Biochemist: The target is a DUF559 domain-containing protein from Paenibacillus, with the sequence: MSLFEKSYEVFLQQHYSSRKGERLRRLKEGHGHAEQLFIKHVWWKALGEFQYLHPEYEVKDFRDGTRYLDFAYIRQALKLAIEIDGYNTHSSQISRTQFSDQLIRQNHLVIDGWKILRFSYDDVKDRPRMCEQILLQFLGKYFGEHREGQGQVGELSVVEREICRLALSAEKPVTPRVLCELFRFGVKKSRRILHQMLEKNLLVAAGEGKQRIKCYRLHPAVAAWIVS

The starting minibinder is: MNQVELSEVIEELYRALKRVKEEAEARISSPELREEARRLMVGQYRDFVAYAQDNKGSRGAVLRRREQTRANLAQILAEHAARD

The predicted pose of the binder on its target:
């Protein structure tokens, strides 16, 4: 069983277990072949993970009803709707009113702050690398433009970033002496920097003792963002 | 788990990630395959970090997931090396 298949099974089971009623029925019935091709050949290739991705995501319709997006990617301020538009001979006979309603629904998603990517089924099937590149370009641009909004990670000084990297890779907790040796700081400055980083929730105090803080480890919330 | 213990668990996986990334540089000659493998490996690590923070009340669950993630890193390397 490939890593994709194992990861995808876990992803689906997590969403099955979190849903009841109509949302569960919709996931079981609406997450079909086109969506499976997209997640395998486009999403997995681009990101290698499913965190923040929601299949068959419920949103409110502009007319008090509900609608289901094929996928929603919801991460902090980003709300990304992803639609795979299949051509179905049975559905190709929609009325002009139904077509107009589809356009209006999309416009209301835009008004409600959604970013939208739409892919045809044929492109997902026949040109998945192109779809992958579009997805990567969007995410790269969005997170490049909005990185400053993360505060804790995006505004680290050069010294703070290097201390975080050191803390993440070290087997032992970081001490003021380590800073003295690596950055040629005085002991007072090294203690001040580490304490300030503790107050910023970049570090945590290490050890079980209730002694004065002598050593530090990287805060778990920061660990995901330091890696490259 | 408290935050120090959680950090220790995460740091151990990070060191495993570093080793696997170094092996990928040595064993995979295609730059495109190396970059794909790197993205998948980093994704696995980030997925573990998020899982561990969400499940810090169960040390056993977090440790089992770390070992599964370590195995996943090795599998990514093997799959991409075979494609090279």
């Amino acid at each position: 069983m490939s890593l994709f298949e194992k990861s995808y099974e876990v992803f689906l089971q997590q969403h099955y277990s979190s849903r009841k009623g109509e949302r569960l029925r919709r996931l079981k019935e609406g997450h079909g072949h086109a969506e499976q091709l997209f997640i395998k050949h486009v999403w997995w290739k681009a990101l290698g993970e499913f965190q923040y991705l929601h299949p068959e995501y419920e949103v409110k319709d502009f007319r008090d009803g509900t609608r289901y997006l094929d996928f929603a990617y919801i991460r902090q301020a980003l709300k990304l709707a992803i639609e795979i538009d299949g051509y179905n001979t049975h559905s190709s006979q929609i009325s002009r009113t139904q077509f107009s309603d589809q356009l209006i629904r999309q416009n209301h998603l835009v008004i409600d702050g959604w970013k939208i990517l739409r892919f045809s089924y044929d492109d997902v099937k026949d040109r998945p690398r192109m779809c992958e590149q579009i997805l990567l370009q969007f995410l790269g641009k969005y997170f490049g433009e909005h990185r400053e909004g993360q505060g804790q990670v995006g505004e680290l000084s050069v010294v703070e970033r290097e201390i975080c990297r050191l803390a993440l890779s070290a087997e032992k907790p970081v001490t003021p002496r380590v800073l003295c040796e690596l950055f040629r700081f005085g002991v007072k400055k090294s203690r001040r920097i580490l304490h300030q980083m503790l107050e910023k929730n970049l570090l945590v105090a290490a050890g079980e003792g209730k002694q004065r803080i002598k050593c530090y480890r990287l805060h778990p919330a920061v660990a995901a963002w330091i890696v490259s | 788990m408290n935050q120090v213990e959680l950090s220790e668990v995460i740091e151990e996986l990070y060191r495993a990630l570093k080793r696997v990334k170094e092996e990928a540089e040595a064993r995979i000659s295609s730059p495109e395959l190396r970059e794909e493998a790197r993205r998948l490996m980093v994704g696995q690590y980030r997925d573990f970090v998020a899982y561990a923070q969400d499940n810090k009340g169960s040390r056993g669950a977090v440790l089992r997931r770390r070992e599964q993630t370590r195995a996943n890193l090795a599998q990514i390397l093997a799959e991409h090396a075979a494609r090279d």

Structural biologist: All the structures and binding outcomes here are computed predictions, with no measurements behind them.

Biochemist: What does the first round's replacement, Q53->D in the binder's second helix, do?

Structural biologist: It is expected to reduce affinity. Aspartate shortens the side chain and adds a negative charge, but neither version can be placed reliably on the target, so contacts offer no explanation. The starting design remains the parent sequence, on which the next replacement is made.

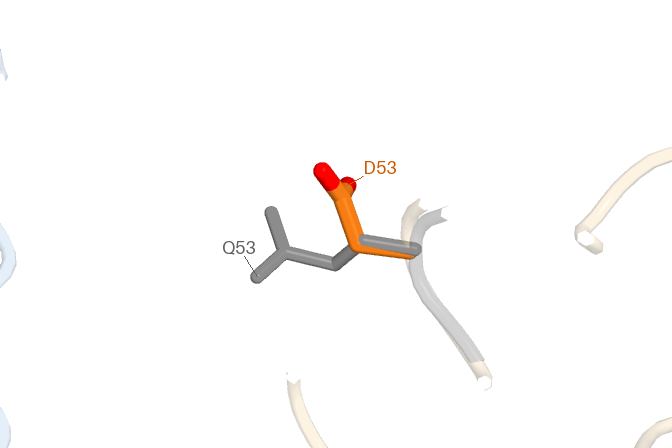
Q53->D, with the old side chain gray and the new one orange; target residues, blue in these close-ups, are too distant to appear here. Here and below, any dashes link polar atoms that lie close in one sampled model; only those that persist from model to model count as bonds in the text.

Biochemist: And Y45->F, in the same helix?

Structural biologist: This is predicted to bind far better, and it becomes the parent sequence. Where the tyrosine version has no dependable placement, F45 rests against the target's A223 and V227. Only a hydroxyl is removed, which suggests that this nonpolar patch suits a ring with no polar group to bury.

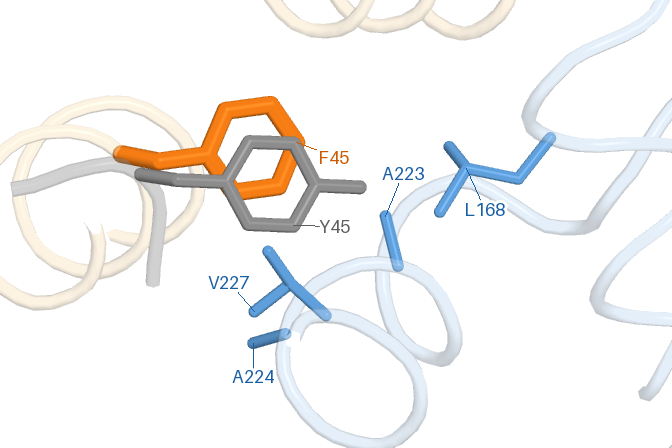
Y45->F beside target residues L168, A223, A224 and V227.

Biochemist: What about Q75->A, in the third helix?

Structural biologist: Predicted affinity is about the same, so it isn't kept. Glutamine hydrogen-bonds to the target's K6 and the backbone of M1, while alanine makes no lasting contact. Binder residues L40, D47 and N72 also lose their packing against target W44, E49 and L3, respectively. These contacts seem to contribute little.

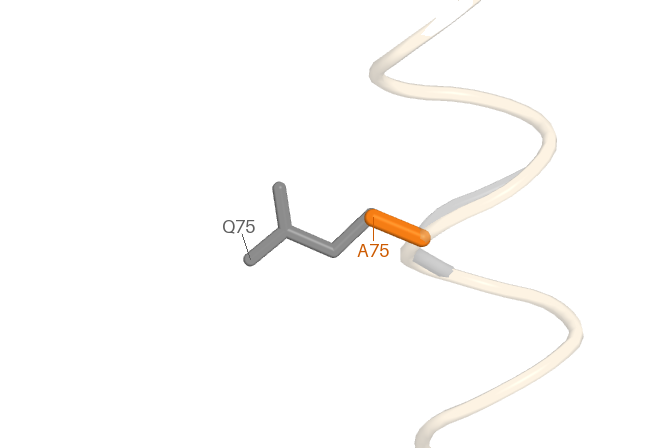
Q75->A, with no target residue near enough to draw.

Biochemist: How does R38->T in the second helix fare?

Structural biologist: It makes little difference to expected binding, and the parent sequence stands. Arginine only grazes the target's S228, and threonine has no regular partner, so there is probably little to lose.

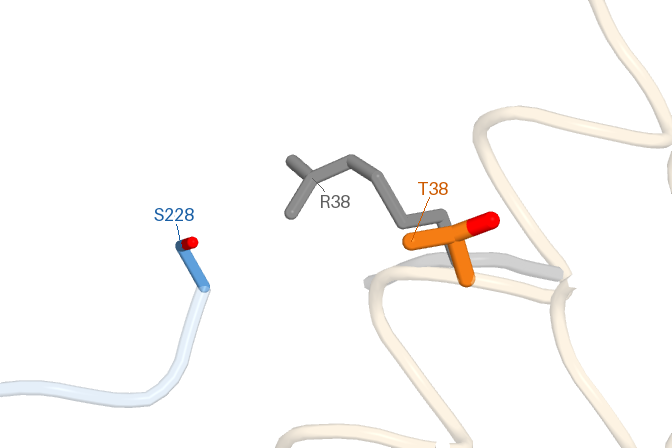
R38->T near target residue S228.

Biochemist: And L17->F, in the first helix?

Structural biologist: The variant is predicted to bind about as well, and L17 stays. Leucine just brushes the target's V227, and the larger ring packs against it. However, binder V42 loses its contact with V227, and binder R46 loses its hydrogen bond to that residue's backbone. The gain and losses may cancel.

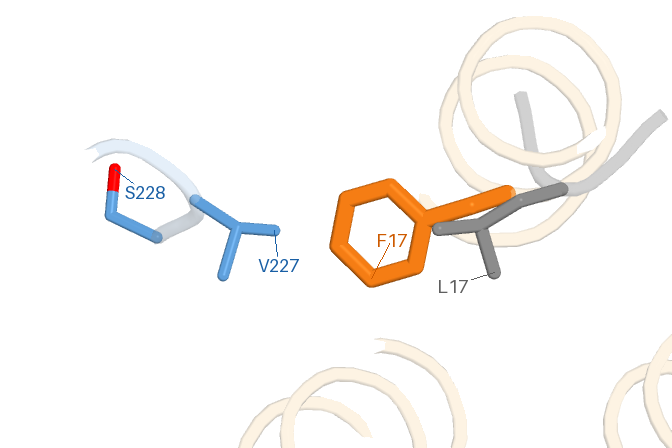
L17->F with target residues V227 and S228.

Biochemist: What happens with R46->E in the second helix?

Structural biologist: It is expected to reduce affinity sharply, so it is dropped. Arginine lies against the target's E49, A224 and V227, forming a salt bridge with the first and hydrogen bonds to the backbones of the other two. With glutamate, no reliable binding arrangement emerges. It cannot donate those bonds and probably repels E49.

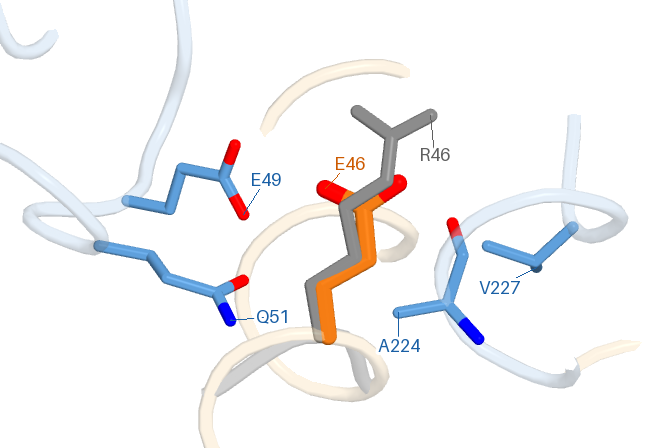
R46->E among target residues E49, Q51, A224 and V227.

Biochemist: And R46->L at that position?

Structural biologist: Far worse binding is predicted here too, and R46 stays. The binder's placement again becomes uncertain. Leucine is uncharged, so repulsion alone cannot explain both results. The likelier common cause is the loss of arginine's reach, positive charge and hydrogen bonds.

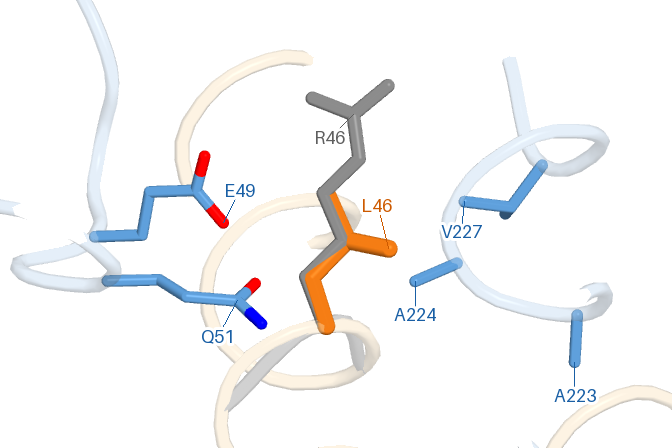
R46->L with target residues E49, Q51, A223, A224 and V227.

Biochemist: What does F45->R do next door?

Structural biologist: A large drop in affinity is expected, so F45 is retained. The ring's packing on target A223 and V227 gives way to a complex with no dependable geometry. Both arginine and tyrosine bring polar groups, which supports the idea that this spot prefers a purely nonpolar side chain.

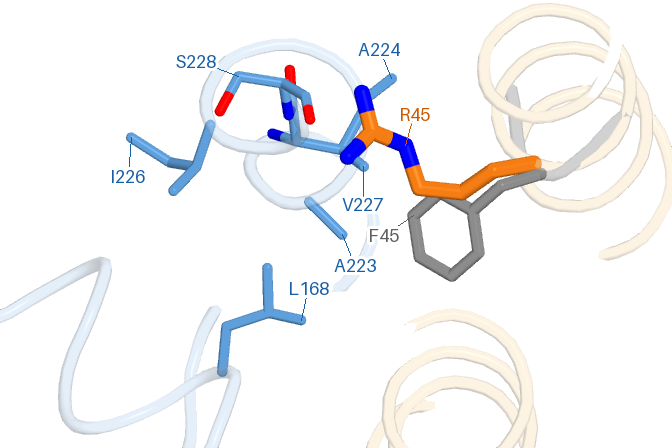
F45->R amid target residues L168, A223, A224, I226, V227 and S228.

Biochemist: Back in the third helix, what about Q75->R?

Structural biologist: Predicted binding hardly changes, and the replacement is set aside. The hydrogen bonds to target M1 and K6 go, and arginine finds no stable substitute. The binder shifts, losing L40's contact with target W44 and V42's with S228. Its D47 also moves away from the similarly charged target E49, which may offset those losses.

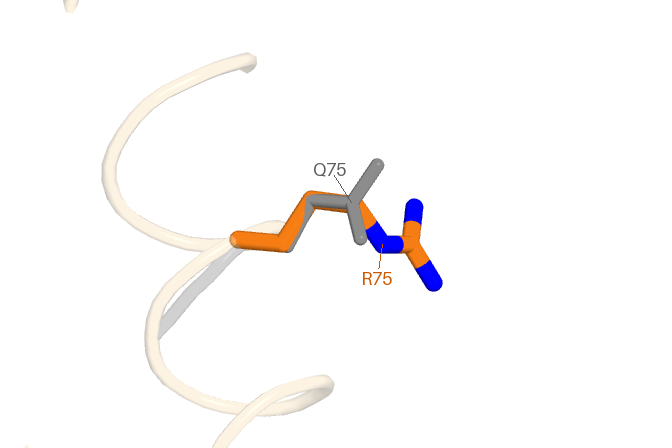
Q75->R, with no target residue within drawing distance.

Biochemist: How about S7->W in the first helix?

Structural biologist: That is predicted to bind far worse, and S7 stays. Serine sits against the target's R217 and hydrogen-bonds to the backbone of L218, whereas the tryptophan variant cannot be positioned with confidence. Presumably the large ring doesn't fit where the helix comes so close to the target's backbone.

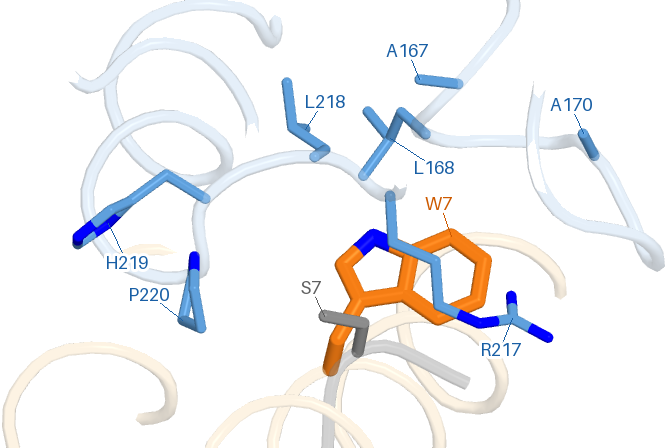
S7->W with target residues including L168, R217, L218 and P220.

Biochemist: And L40->E in the second helix?

Structural biologist: Expected affinity stays roughly level, so the parent sequence is unchanged. Leucine touches the target's W44 and G48, while glutamate holds no contact. The binder also loses packing from D47 to target E49 and from N72 to L3, plus Q75's hydrogen bond to K6. Again, that group looks dispensable.

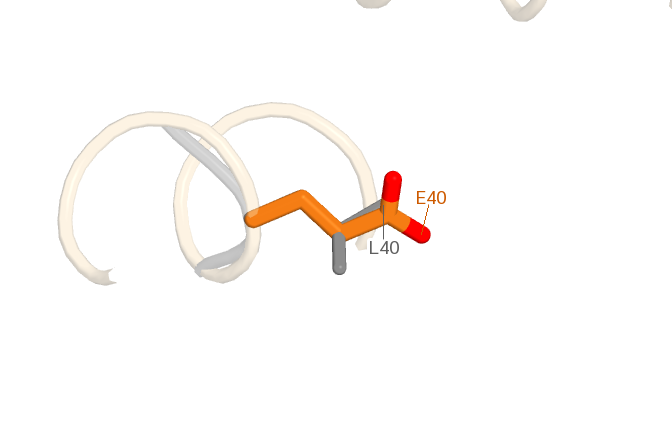
L40->E, with no target residue close enough to show.

Biochemist: What comes of G43->E, a turn further along?

Structural biologist: No clear change in binding is predicted, and it isn't carried forward. Glycine skims the target's L47, G48 and E49, and glutamate engages nothing consistently. Binder L40 leaves target W44, and binder D47 loses both its packing and its unfavorable charge pairing with E49, perhaps an even trade.

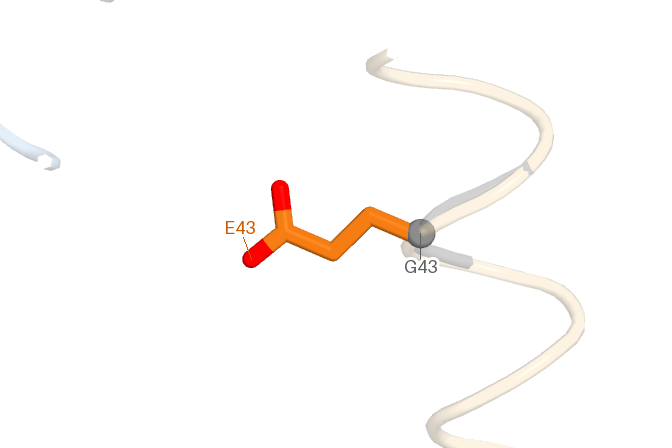
G43->E, with no target residue in drawing range.

Biochemist: What about V4->W, near the start of the first helix?

Structural biologist: It is expected to enhance affinity, and W4 joins F45 in the parent sequence. Valine reaches only the target's A206. Tryptophan spreads across P173, V204, A205, A206, C215, Y216 and R217. Its broad ring probably buries a stretch of strand and loop that valine is too small to cover.

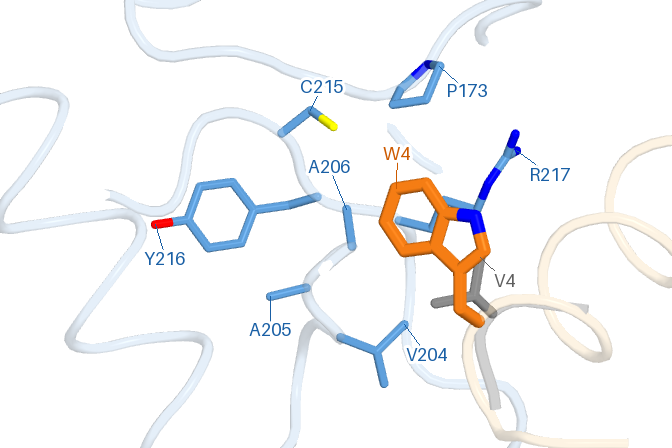
V4->W against target residues P173, V204, A205, A206, C215, Y216 and R217.

Biochemist: And R15->V, further along that helix?

Structural biologist: The prediction is for much worse binding, so R15 remains. Arginine hydrogen-bonds to the backbone of target A170 and lies along E171, while the valine variant has no trustworthy placement. A short, nonpolar side chain probably cannot hold this loop, and valine is also less suited to a helix.

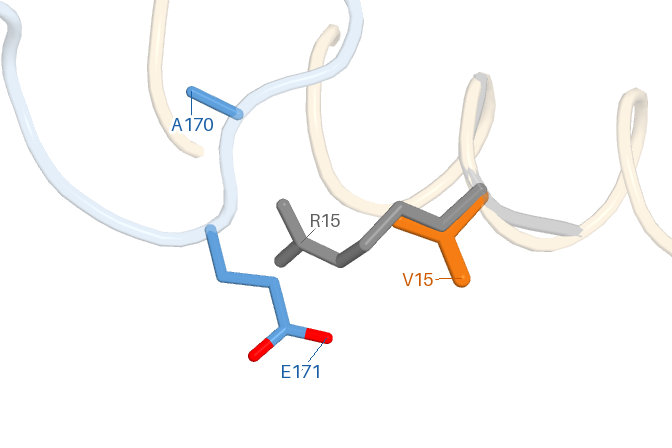
R15->V beside target residues A170 and E171.

Biochemist: What does E11->S do, also in the first helix?

Structural biologist: It is expected to enhance affinity greatly, and S11 enters the parent sequence. Glutamate's salt bridge with target R217 is exchanged for a hydrogen bond to the backbone of L168. Binder S7 gains packing on target P220, and R15 on S169, while binder V49 and Q53 lose contact with target A224 and A221. The smaller residue may let the first helix seat more snugly, outweighing the lost salt bridge.

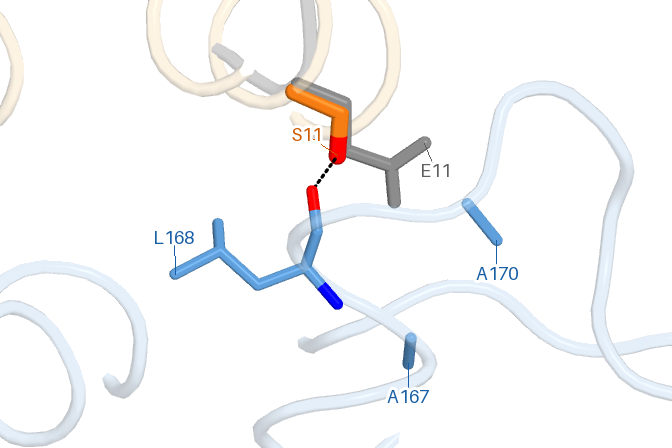
E11->S with target residues A167, L168 and A170.

Biochemist: How does Q75->A behave in this parent sequence?

Structural biologist: Once more, predicted affinity is essentially unchanged, and Q75 stays. Alanine gives up the hydrogen bonds to target M1 and K6 and the packing on L3, and the binder shifts. Those contacts thus appear expendable in both backgrounds.

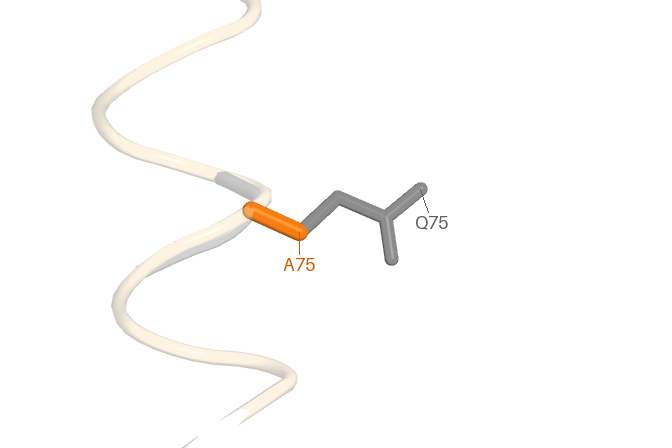
Q75->A, with no target residue near enough to include.

Biochemist: And N72->E, also in the third helix?

Structural biologist: It is predicted to bind much the same and isn't kept. Asparagine rests on the target's L3, while glutamate has no persistent contact and the binder repositions. This helix seems to be a minor contributor.

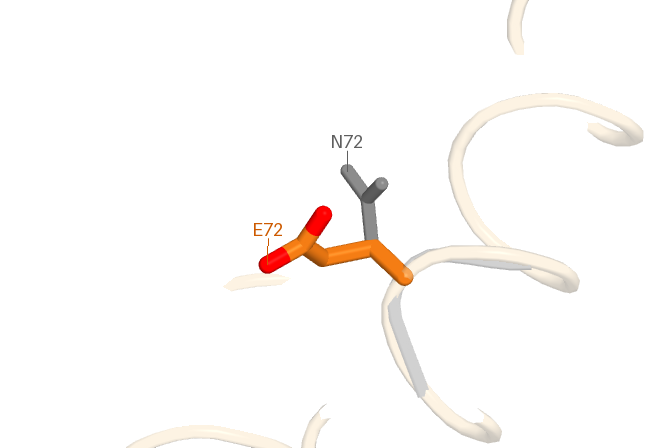
N72->E, with the target's residues too far away to draw.

Biochemist: Which design ranks best overall?

Structural biologist: The one carrying V4->W, E11->S and Y45->F, which is predicted to bind far better than the start, with a confidently modelled interface. Its sequence is: MNQWELSEVISELYRALKRVKEEAEARISSPELREEARRLMVGQFRDFVAYAQDNKGSRGAVLRRREQTRANLAQILAEHAARD

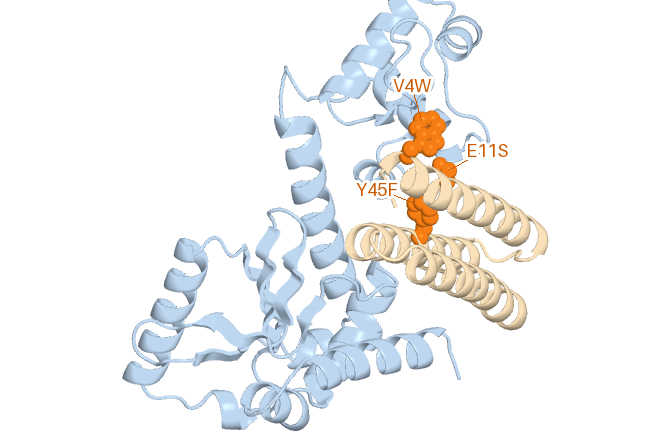
The whole final complex, with the target pale blue, the binder pale orange and the side chains from V4->W, E11->S and Y45->F as orange spheres.

Biochemist: So what does this target want from a binder?

Structural biologist: The predictions favor two anchoring regions. On the binder's first helix, they favor a broad aromatic at position 4 to cover the target surface around A206 and Y216. Serines at 7 and 11 bond to the target's backbone at L218 and L168, and arginine at 15 reaches the loop at A170 and E171. On the second helix, they favor a nonpolar ring at 45 against target A223 and V227, and arginine at 46 to donate hydrogen bonds to the backbone of A224 and V227.

They argue against tryptophan's bulk at binder position 7, glutamate at 11 despite its salt bridge, polar groups at 45, and giving up the arginine at 15 or 46. The replacements tried at 17, 38, 40, 43, 72 and 75 barely alter predicted affinity, so a modelled contact doesn't by itself show that a position matters.